Enterocin A Immunity is a protein from the Lactobacillales that protects its host from the antimicrobial peptide enterocin A. The site of interest is a helical surface and the loop beside it, and the binder is a 77-residue minibinder. Structures and binding outcomes here are all computed, and none is measured.

Target sequence: MTEEIETIKKHIHQLYNSLMKKENKNSALLDICDVLLRCYQIVDQEKYPERLINRLVNYIYVLGHDNHIGFYDDDAVSLRYLANVGKRAGINGVYRANITDKSQFYGLFDDIPKH

Starting binder: QVHAYENWYDNIKYIYEKLPEDASLEELQMASDQSKFYFSLFLRLGEAYKNEKVYIDKKKEIQDILKSLDEKIKAKQ

Structure prediction before any mutation:
Amino acid sequence: MTEEIETIKKHIHQLYNSLMKKENKNSALLDICDVLLRCYQIVDQEKYPERLINRLVNYIYVLGHDNHIGFYDDDAVSLRYLANVGKRAGINGVYRANITDKSQFYGLFDDIPKH
Amino acid sequence: QVHAYENWYDNIKYIYEKLPEDASLEELQMASDQSKFYFSLFLRLGEAYKNEKVYIDKKKEIQDILKSLDEKIKAKQ
Repeated sequence: MTEEIETIKKHIHQLYNSLMKKENKNSALLDICDVLLRCYQIVDQEKYPERLINRLVNYIYVLGHDNHIGFYDDDAVSLRYLANVGKRAGINGVYRANITDKSQFYGLFDDIPKH
Repeated sequence: QVHAYENWYDNIKYIYEKLPEDASLEELQMASDQSKFYFSLFLRLGEAYKNEKVYIDKKKEIQDILKSLDEKIKAKQ
């Protein structure tokens, strides 16, 4: 709804499309794509969107690092934008949860894609 | 190029800068715990860049922030 939410969705969409175009995606990259799509679908309904985006950015950076996935060019620009949004969660960032637990983005009864 | 380790520095700095001067012991403890966790990620994700000036400078700043938080916590105990 807000201009900021529209911009957040634009950058999530850019990352999703860019990563989905890659050939021979491993399971980690496919998990990142799933989480991007999920966040795109729910961010405009979040009471505290910056907290969701904080978790999204943490997920991408840690899973990407651990699986040797780098982000360049437009992908780096989009991720940098999302990181600036997510830092505003402040002490309300979700550091105590398992950062790479994919289920943090899904509801109890949602089907979580597996790769 | 922006490196993932810089994200954790940015989060630590934002937490510290937004902390009120009269922050409660609970707020200080939460800030310290969150920053220590982010620092562990900074170190892990930044290992490849540990000899670069930008990394070293940011690491020092984080260490100063953590020391400042510890001192503030001790002052309220």

The target's helices present Asn54, Tyr61, His65, Asp66 and Lys87, while its loop presents Ile91, Tyr95 and Ile99. The binder meets them mainly with its first two helices. Below, residues numbered 45 or lower are the binder's, and those from 54 upward are the target's. Each mutant is compared with the parent sequence, the best design up to that point.

## Asparagine at 45

Does Leu45→Asn enhance binding to the target? No, it is predicted to reduce it. In the binder's second helix, Leu45 rests against the target's Tyr61 and His65. Asparagine adds hydrogen bonds to His65 but loses Tyr61. The new bonds apparently do not repay the loss of a hydrophobic side chain, and leucine stays.

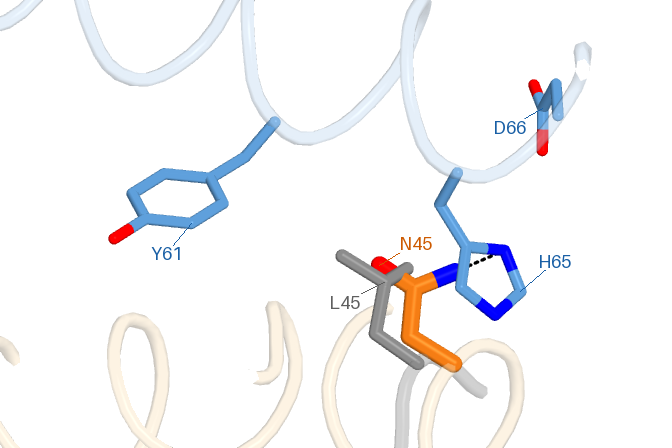
Leu45→Asn near Tyr61, His65 and Asp66, with the old side chain gray, the new one orange and target residues blue. Each close-up shows one of several predicted models, with close polar atoms joined by dashes; the text counts only contacts that most of the models share.

## Glutamine at 45

Does binding go down after Leu45→Gln? Yes, in the model it does. The longer amide still touches the target's His65, but it also loses Tyr61 and makes no hydrogen bond in return. Again, this spot seems to prefer a nonpolar group.

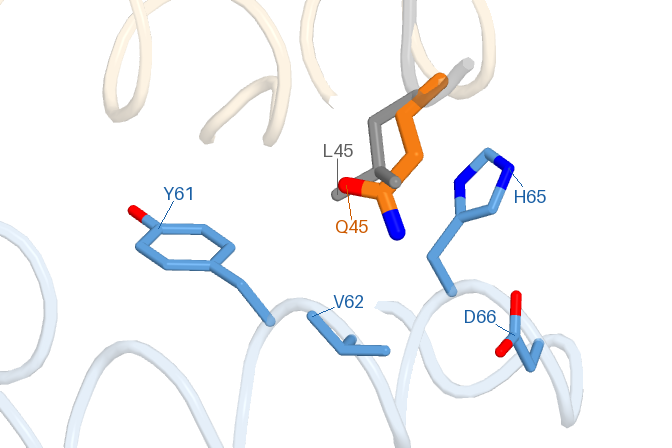
Leu45→Gln with the target's Tyr61, Val62, His65 and Asp66.

## Tyrosine at 7

Will the target be bound less tightly after Asn7→Tyr? No, more tightly, by prediction. Asn7, in the first helix, touches only the target's Tyr61. Tyrosine keeps that contact, extends to Val57 and Ala83, and hydrogen-bonds to Asn54, while the binder's Trp8 gains a hydrogen bond to Asn58. A broad ring with a polar tip plausibly suits this mixed surface. The mutant becomes the parent sequence.

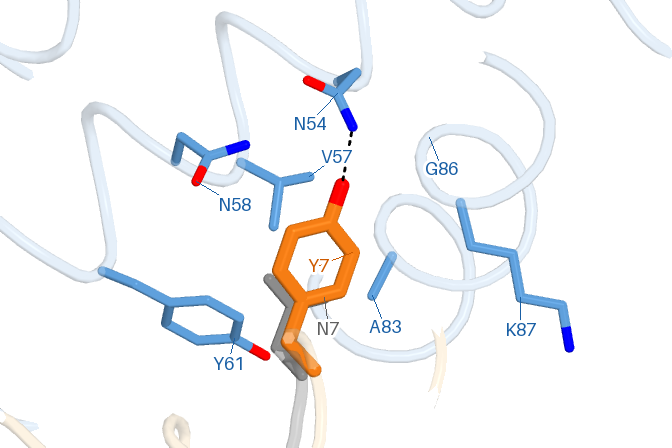
Asn7→Tyr among the target's Asn54, Val57, Tyr61 and Ala83.

## Aspartate at 11

Does Asn11→Asp make this a better binder? No, the prediction is for a far worse one. Asn11, in the first helix, hydrogen-bonds to the target's Asn54 and lies against Lys87. The mutant cannot be placed reliably on the target, so its contacts are unknown. An acid may look attractive beside lysine, but partly burying a charge can be costly.

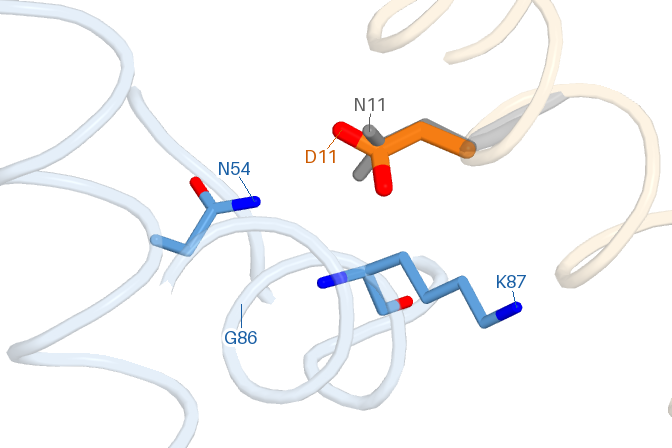
Asn11→Asp laid onto the parent's pose, near the target's Asn54 and Lys87.

## Isoleucine at 45

With Leu45→Ile, is binding tightened or loosened? Tightened, by the look of the model. In the current parent, leucine touches the target's Val62 and His65, whereas isoleucine touches only His65. The contacts do not explain the gain, though the position does remain hydrophobic. Ile45 joins Tyr7 in the parent sequence.

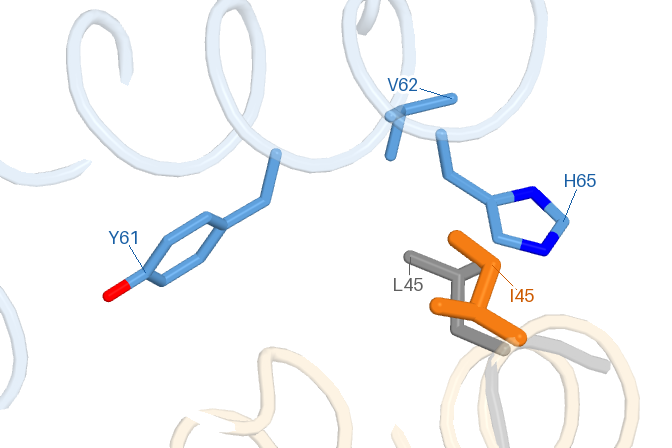
Leu45→Ile beside the target's Tyr61, Val62 and His65.

## Tyrosine at 8

Does the Trp8→Tyr mutant lose affinity? Yes, it is predicted to. From the first helix, Trp8 hydrogen-bonds to the target's Asn58 and covers Tyr61 and Val62. Tyrosine preserves the bond but gives up both hydrophobic contacts, suggesting that tryptophan's larger ring system matters. Trp8 stays.

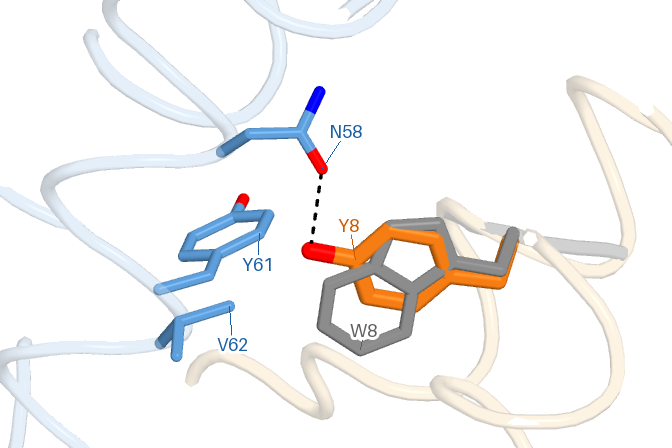
Trp8→Tyr with the target's Asn58, Tyr61 and Val62.

## Leucine at 11

Does Asn11→Leu enhance binding? No, predicted binding is essentially unaltered. Leucine still leans on the target's Lys87 but cannot hydrogen-bond to Asn54. That bond looks dispensable, although new contacts elsewhere, including the binder's Gln34 with the target's Ile91, may compensate. The replacement is not kept.

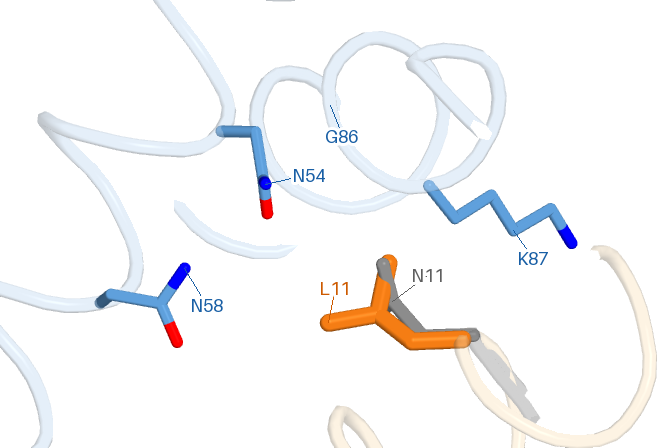
Asn11→Leu near the target's Asn54, Asn58 and Lys87.

## Glutamine at 37

Does binding drop after Phe37→Gln? No, it stays about level in the model. Phe37, in the second helix, lies against Arg96 and Ile99 of the target's loop, and glutamine settles against Tyr95 instead. The loop seems to accept either arrangement. With nothing gained, phenylalanine remains.

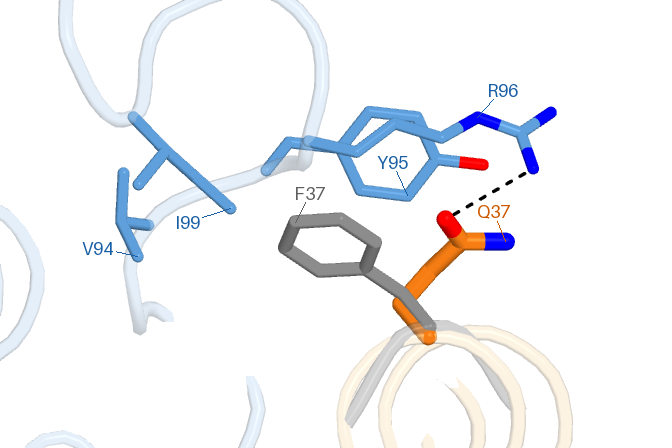
Phe37→Gln beside the target's Tyr95, Arg96 and Ile99.

## Asparagine at 7

Will the target be held less tightly after Tyr7→Asn? No, about equally tightly, according to the prediction. This reversal drops the hydrogen bond to the target's Asn54 and the contacts with Val57, Ala83 and Gly86, leaving only Tyr61. Such losses do not account for a level result. Tyrosine's earlier advantage may depend on the surrounding sequence, which now includes Ile45. Tyr7 is retained.

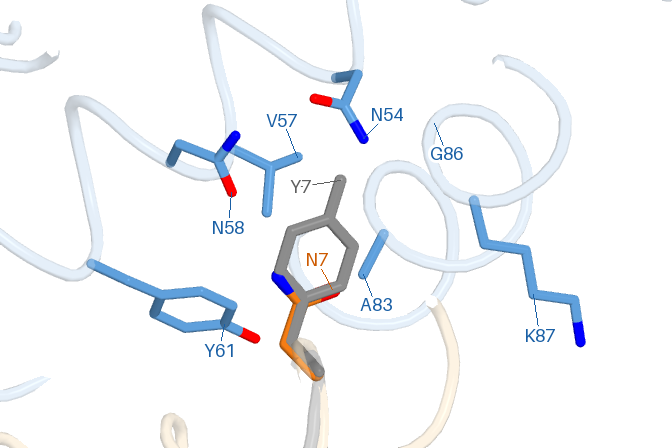
Tyr7→Asn among the target's Asn54, Val57, Tyr61, Ala83 and Gly86.

## Aspartate at 11 with Ile45 present

Does Asn11→Asp make the current parent a better binder? No, a worse one is predicted. This time the mutant can be placed: aspartate touches the target's Lys87 without forming a salt bridge, and the bond to Asn54 disappears. Since leucine loses that bond harmlessly, the negative charge is the likelier culprit. The parent is unchanged.

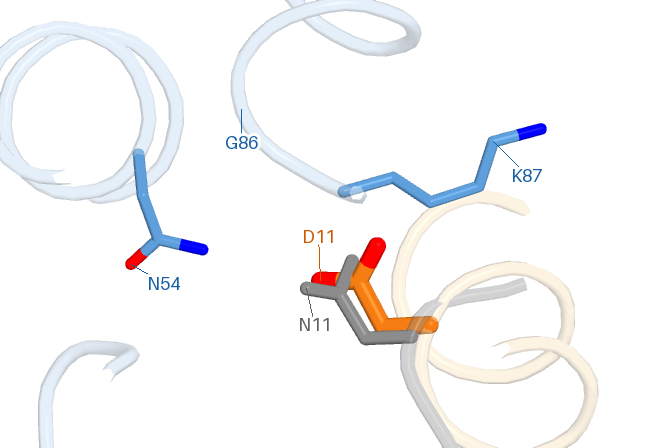
Asn11→Asp with the target's Asn54, Gly86 and Lys87.

## Tryptophan at 4

Does Ala4→Trp tighten or loosen binding? The model says it loosens it. Ala4 sits early in the first helix, against the target's Tyr61. Tryptophan keeps that contact and reaches Phe71 too, so lost contacts are no explanation. The bulky ring may simply fit awkwardly, and alanine stays.

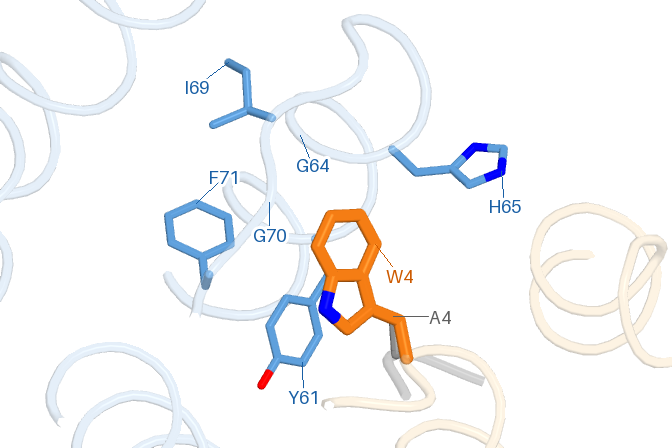
Ala4→Trp near the target's Tyr61, His65 and Phe71.

## Isoleucine at 44

Does the Arg44→Ile mutant lose affinity? Yes, a loss is predicted. Arg44 reaches from the second helix to form a salt bridge with the target's Asp66. Short, uncharged isoleucine finds no lasting contact with the target. The charge pair appears worth having, and arginine is kept.

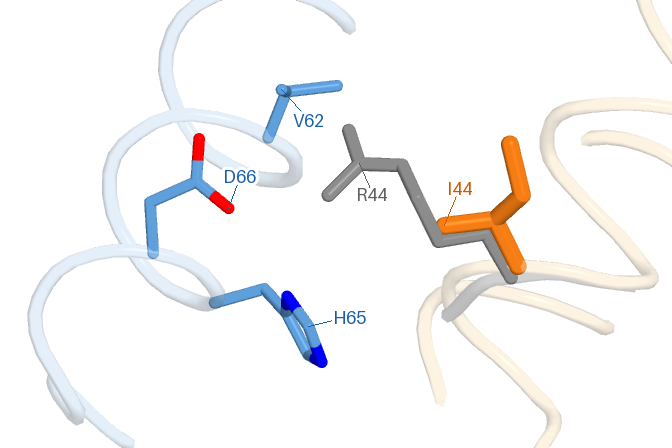
Arg44→Ile with the target's Val62, His65 and Asp66.

## Serine at 11

Does Asn11→Ser enhance binding? Yes, it is predicted to. Serine gives up the bond to the target's Asn54 and only grazes Lys87. Meanwhile, the binder's Asp33 picks up the target's Tyr95 and Gln34 picks up Ile91, though Ile15 loses Ile91. A small, neutral side chain may let the neighbouring residues settle better. Ser11 enters the parent sequence.

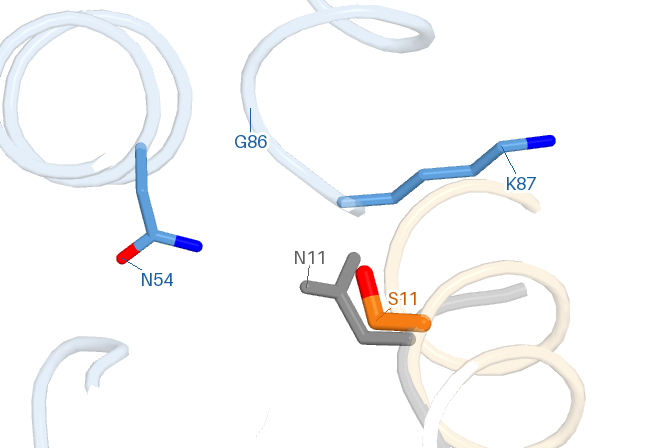
Asn11→Ser near the target's Asn54, Gly86 and Lys87.

## Glutamine at 14

Does binding fall after Tyr14→Gln? Yes, computed binding goes down. Tyr14, in the first helix, lies against the target's Lys87 and Arg88, whose long side chains can pair well with a ring. Glutamine keeps only Lys87. New hydrogen bonds appear nearby, but the second helix loses contacts with the target's Val94 and Tyr95, which may add to the cost. Tyrosine stays.

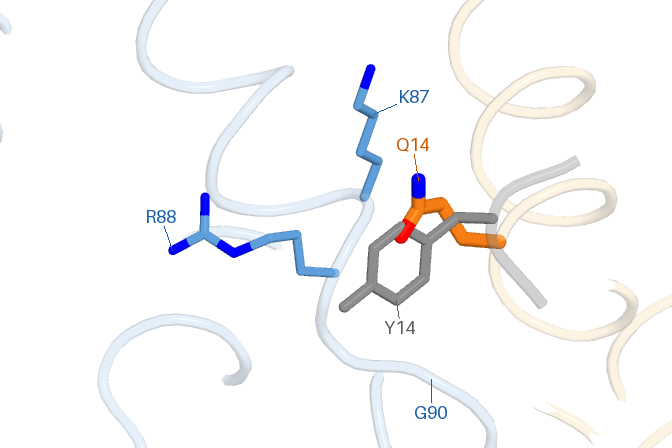
Tyr14→Gln beside the target's Lys87, Arg88 and Gly90.

## Valine at 7

Will the target be bound less tightly after Tyr7→Val? Yes, less tightly in the model. In this parent, Tyr7 hydrogen-bonds to the target's Asn54 and the backbone of Gly86, and touches Val57, Tyr61, Ala83 and Lys87. Valine reaches only Tyr61. Lost reach may be only part of the reason, because asparagine was similarly limited yet tolerated in an earlier parent. Tyr7 remains.

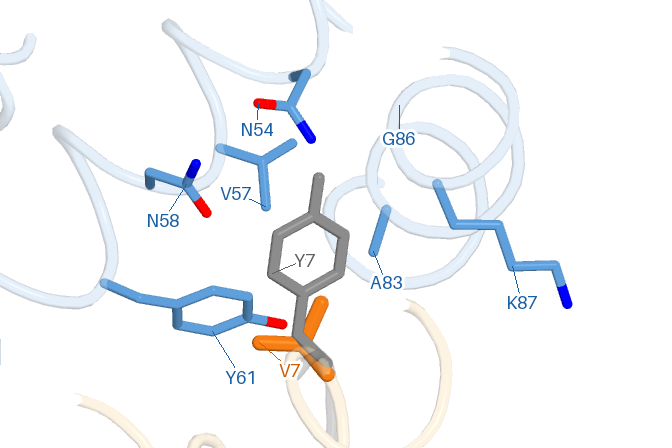
Tyr7→Val among the target's Asn54, Val57, Tyr61, Gly86 and Lys87.

## Glutamate at 45

Does Ile45→Glu make this a better binder? No, it is predicted to be much worse. Isoleucine rests on the target's His65, while the glutamate mutant yields no dependable bound structure. The result fits the pattern of polar residues faring poorly here, and repulsion from the target's nearby Asp66 could contribute. Isoleucine is retained.

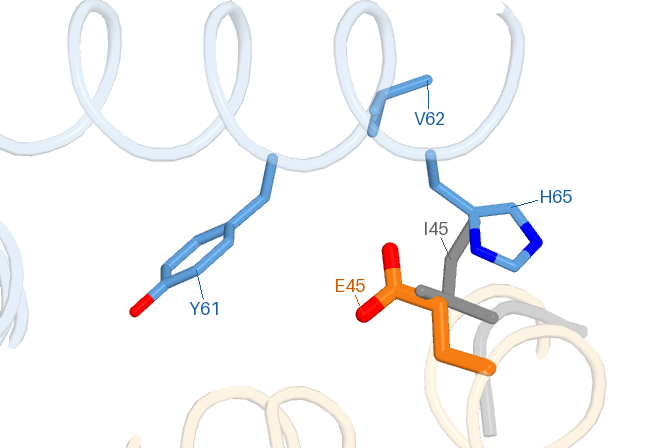
Ile45→Glu near the target's Tyr61, Val62 and His65.

## Arginine at 7

With Tyr7→Arg, is binding tightened or loosened? Greatly loosened, going by the prediction. Arginine touches the target's Val57 and Tyr61 and hydrogen-bonds to Asn58, but loses Asn54, Ala83, Gly86 and Lys87. The second helix also sheds contacts with the target's Ile91 and Tyr95. A positive charge may be unwelcome so near Lys87, and tyrosine stays.

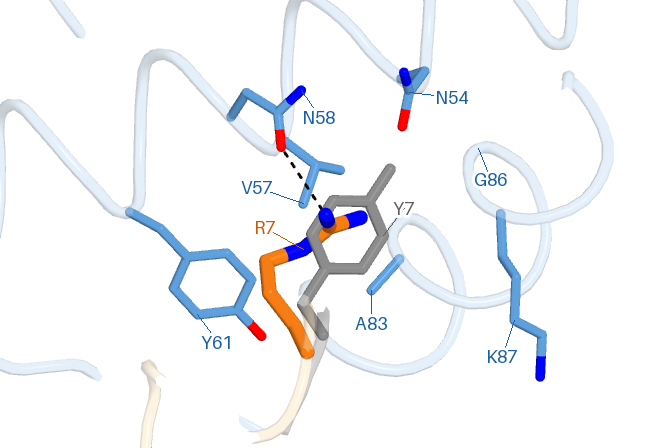
Tyr7→Arg among the target's Asn54, Val57, Asn58, Tyr61 and Lys87.

## Arginine at 41

Does the Leu41→Arg mutant lose affinity? Yes, the predicted loss is large. Leu41, in the second helix, makes a hydrophobic contact with the target's Ile99. With arginine, the model finds no convincing way to seat the binder. A long, charged side chain probably suits this nonpolar spot badly, and leucine is kept.

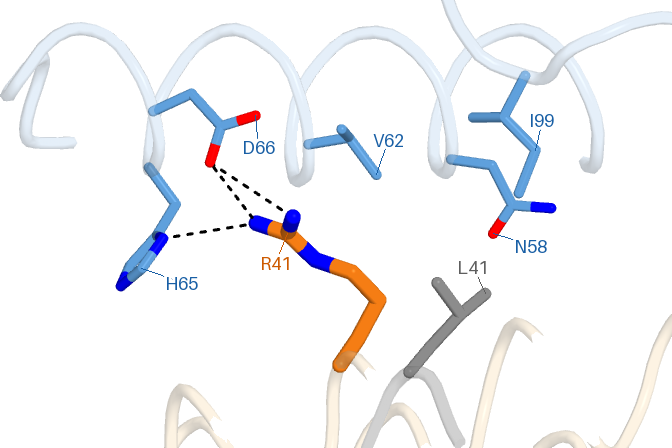
Leu41→Arg near the target's Val62, Asp66 and Ile99.

## What this target wants

The best design overall carries Asn7→Tyr + Asn11→Ser + Leu45→Ile. It is predicted to bind far better than the starting sequence, with a confidently modelled interface.

Final binder: QVHAYEYWYDSIKYIYEKLPEDASLEELQMASDQSKFYFSLFLRIGEAYKNEKVYIDKKKEIQDILKSLDEKIKAKQ

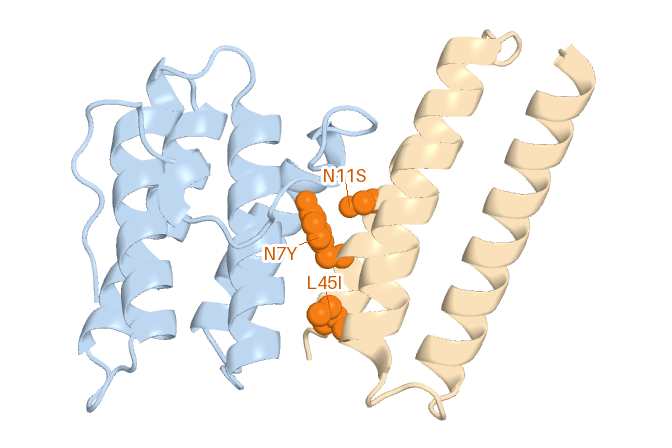
The final complex, with the target pale blue, the binder pale orange and the side chains that differ from the start as orange spheres.

On the binder's first helix, the predictions favor aromatic side chains that cover broad patches: Trp8 on the target's Asn58, Tyr61 and Val62, Tyr14 on Lys87 and Arg88, and Tyr7 between Asn54 and Gly86, although its edge over asparagine varies with the parent. Small residues do best among those tried at positions 4 and 11, alanine and serine respectively.

On the second helix, they favor hydrophobic Leu41 against the target's Ile99, Ile45 against His65, and Arg44 paired with Asp66. Position 37, facing the target's loop, accepts phenylalanine or glutamine.

The predictions argue against arginine at 7 or 41, valine at 7, aspartate at 11, polar residues at 45 and a bulky ring at 4. They also caution against judging a replacement by its contacts alone, since extra contacts can accompany weaker predicted binding.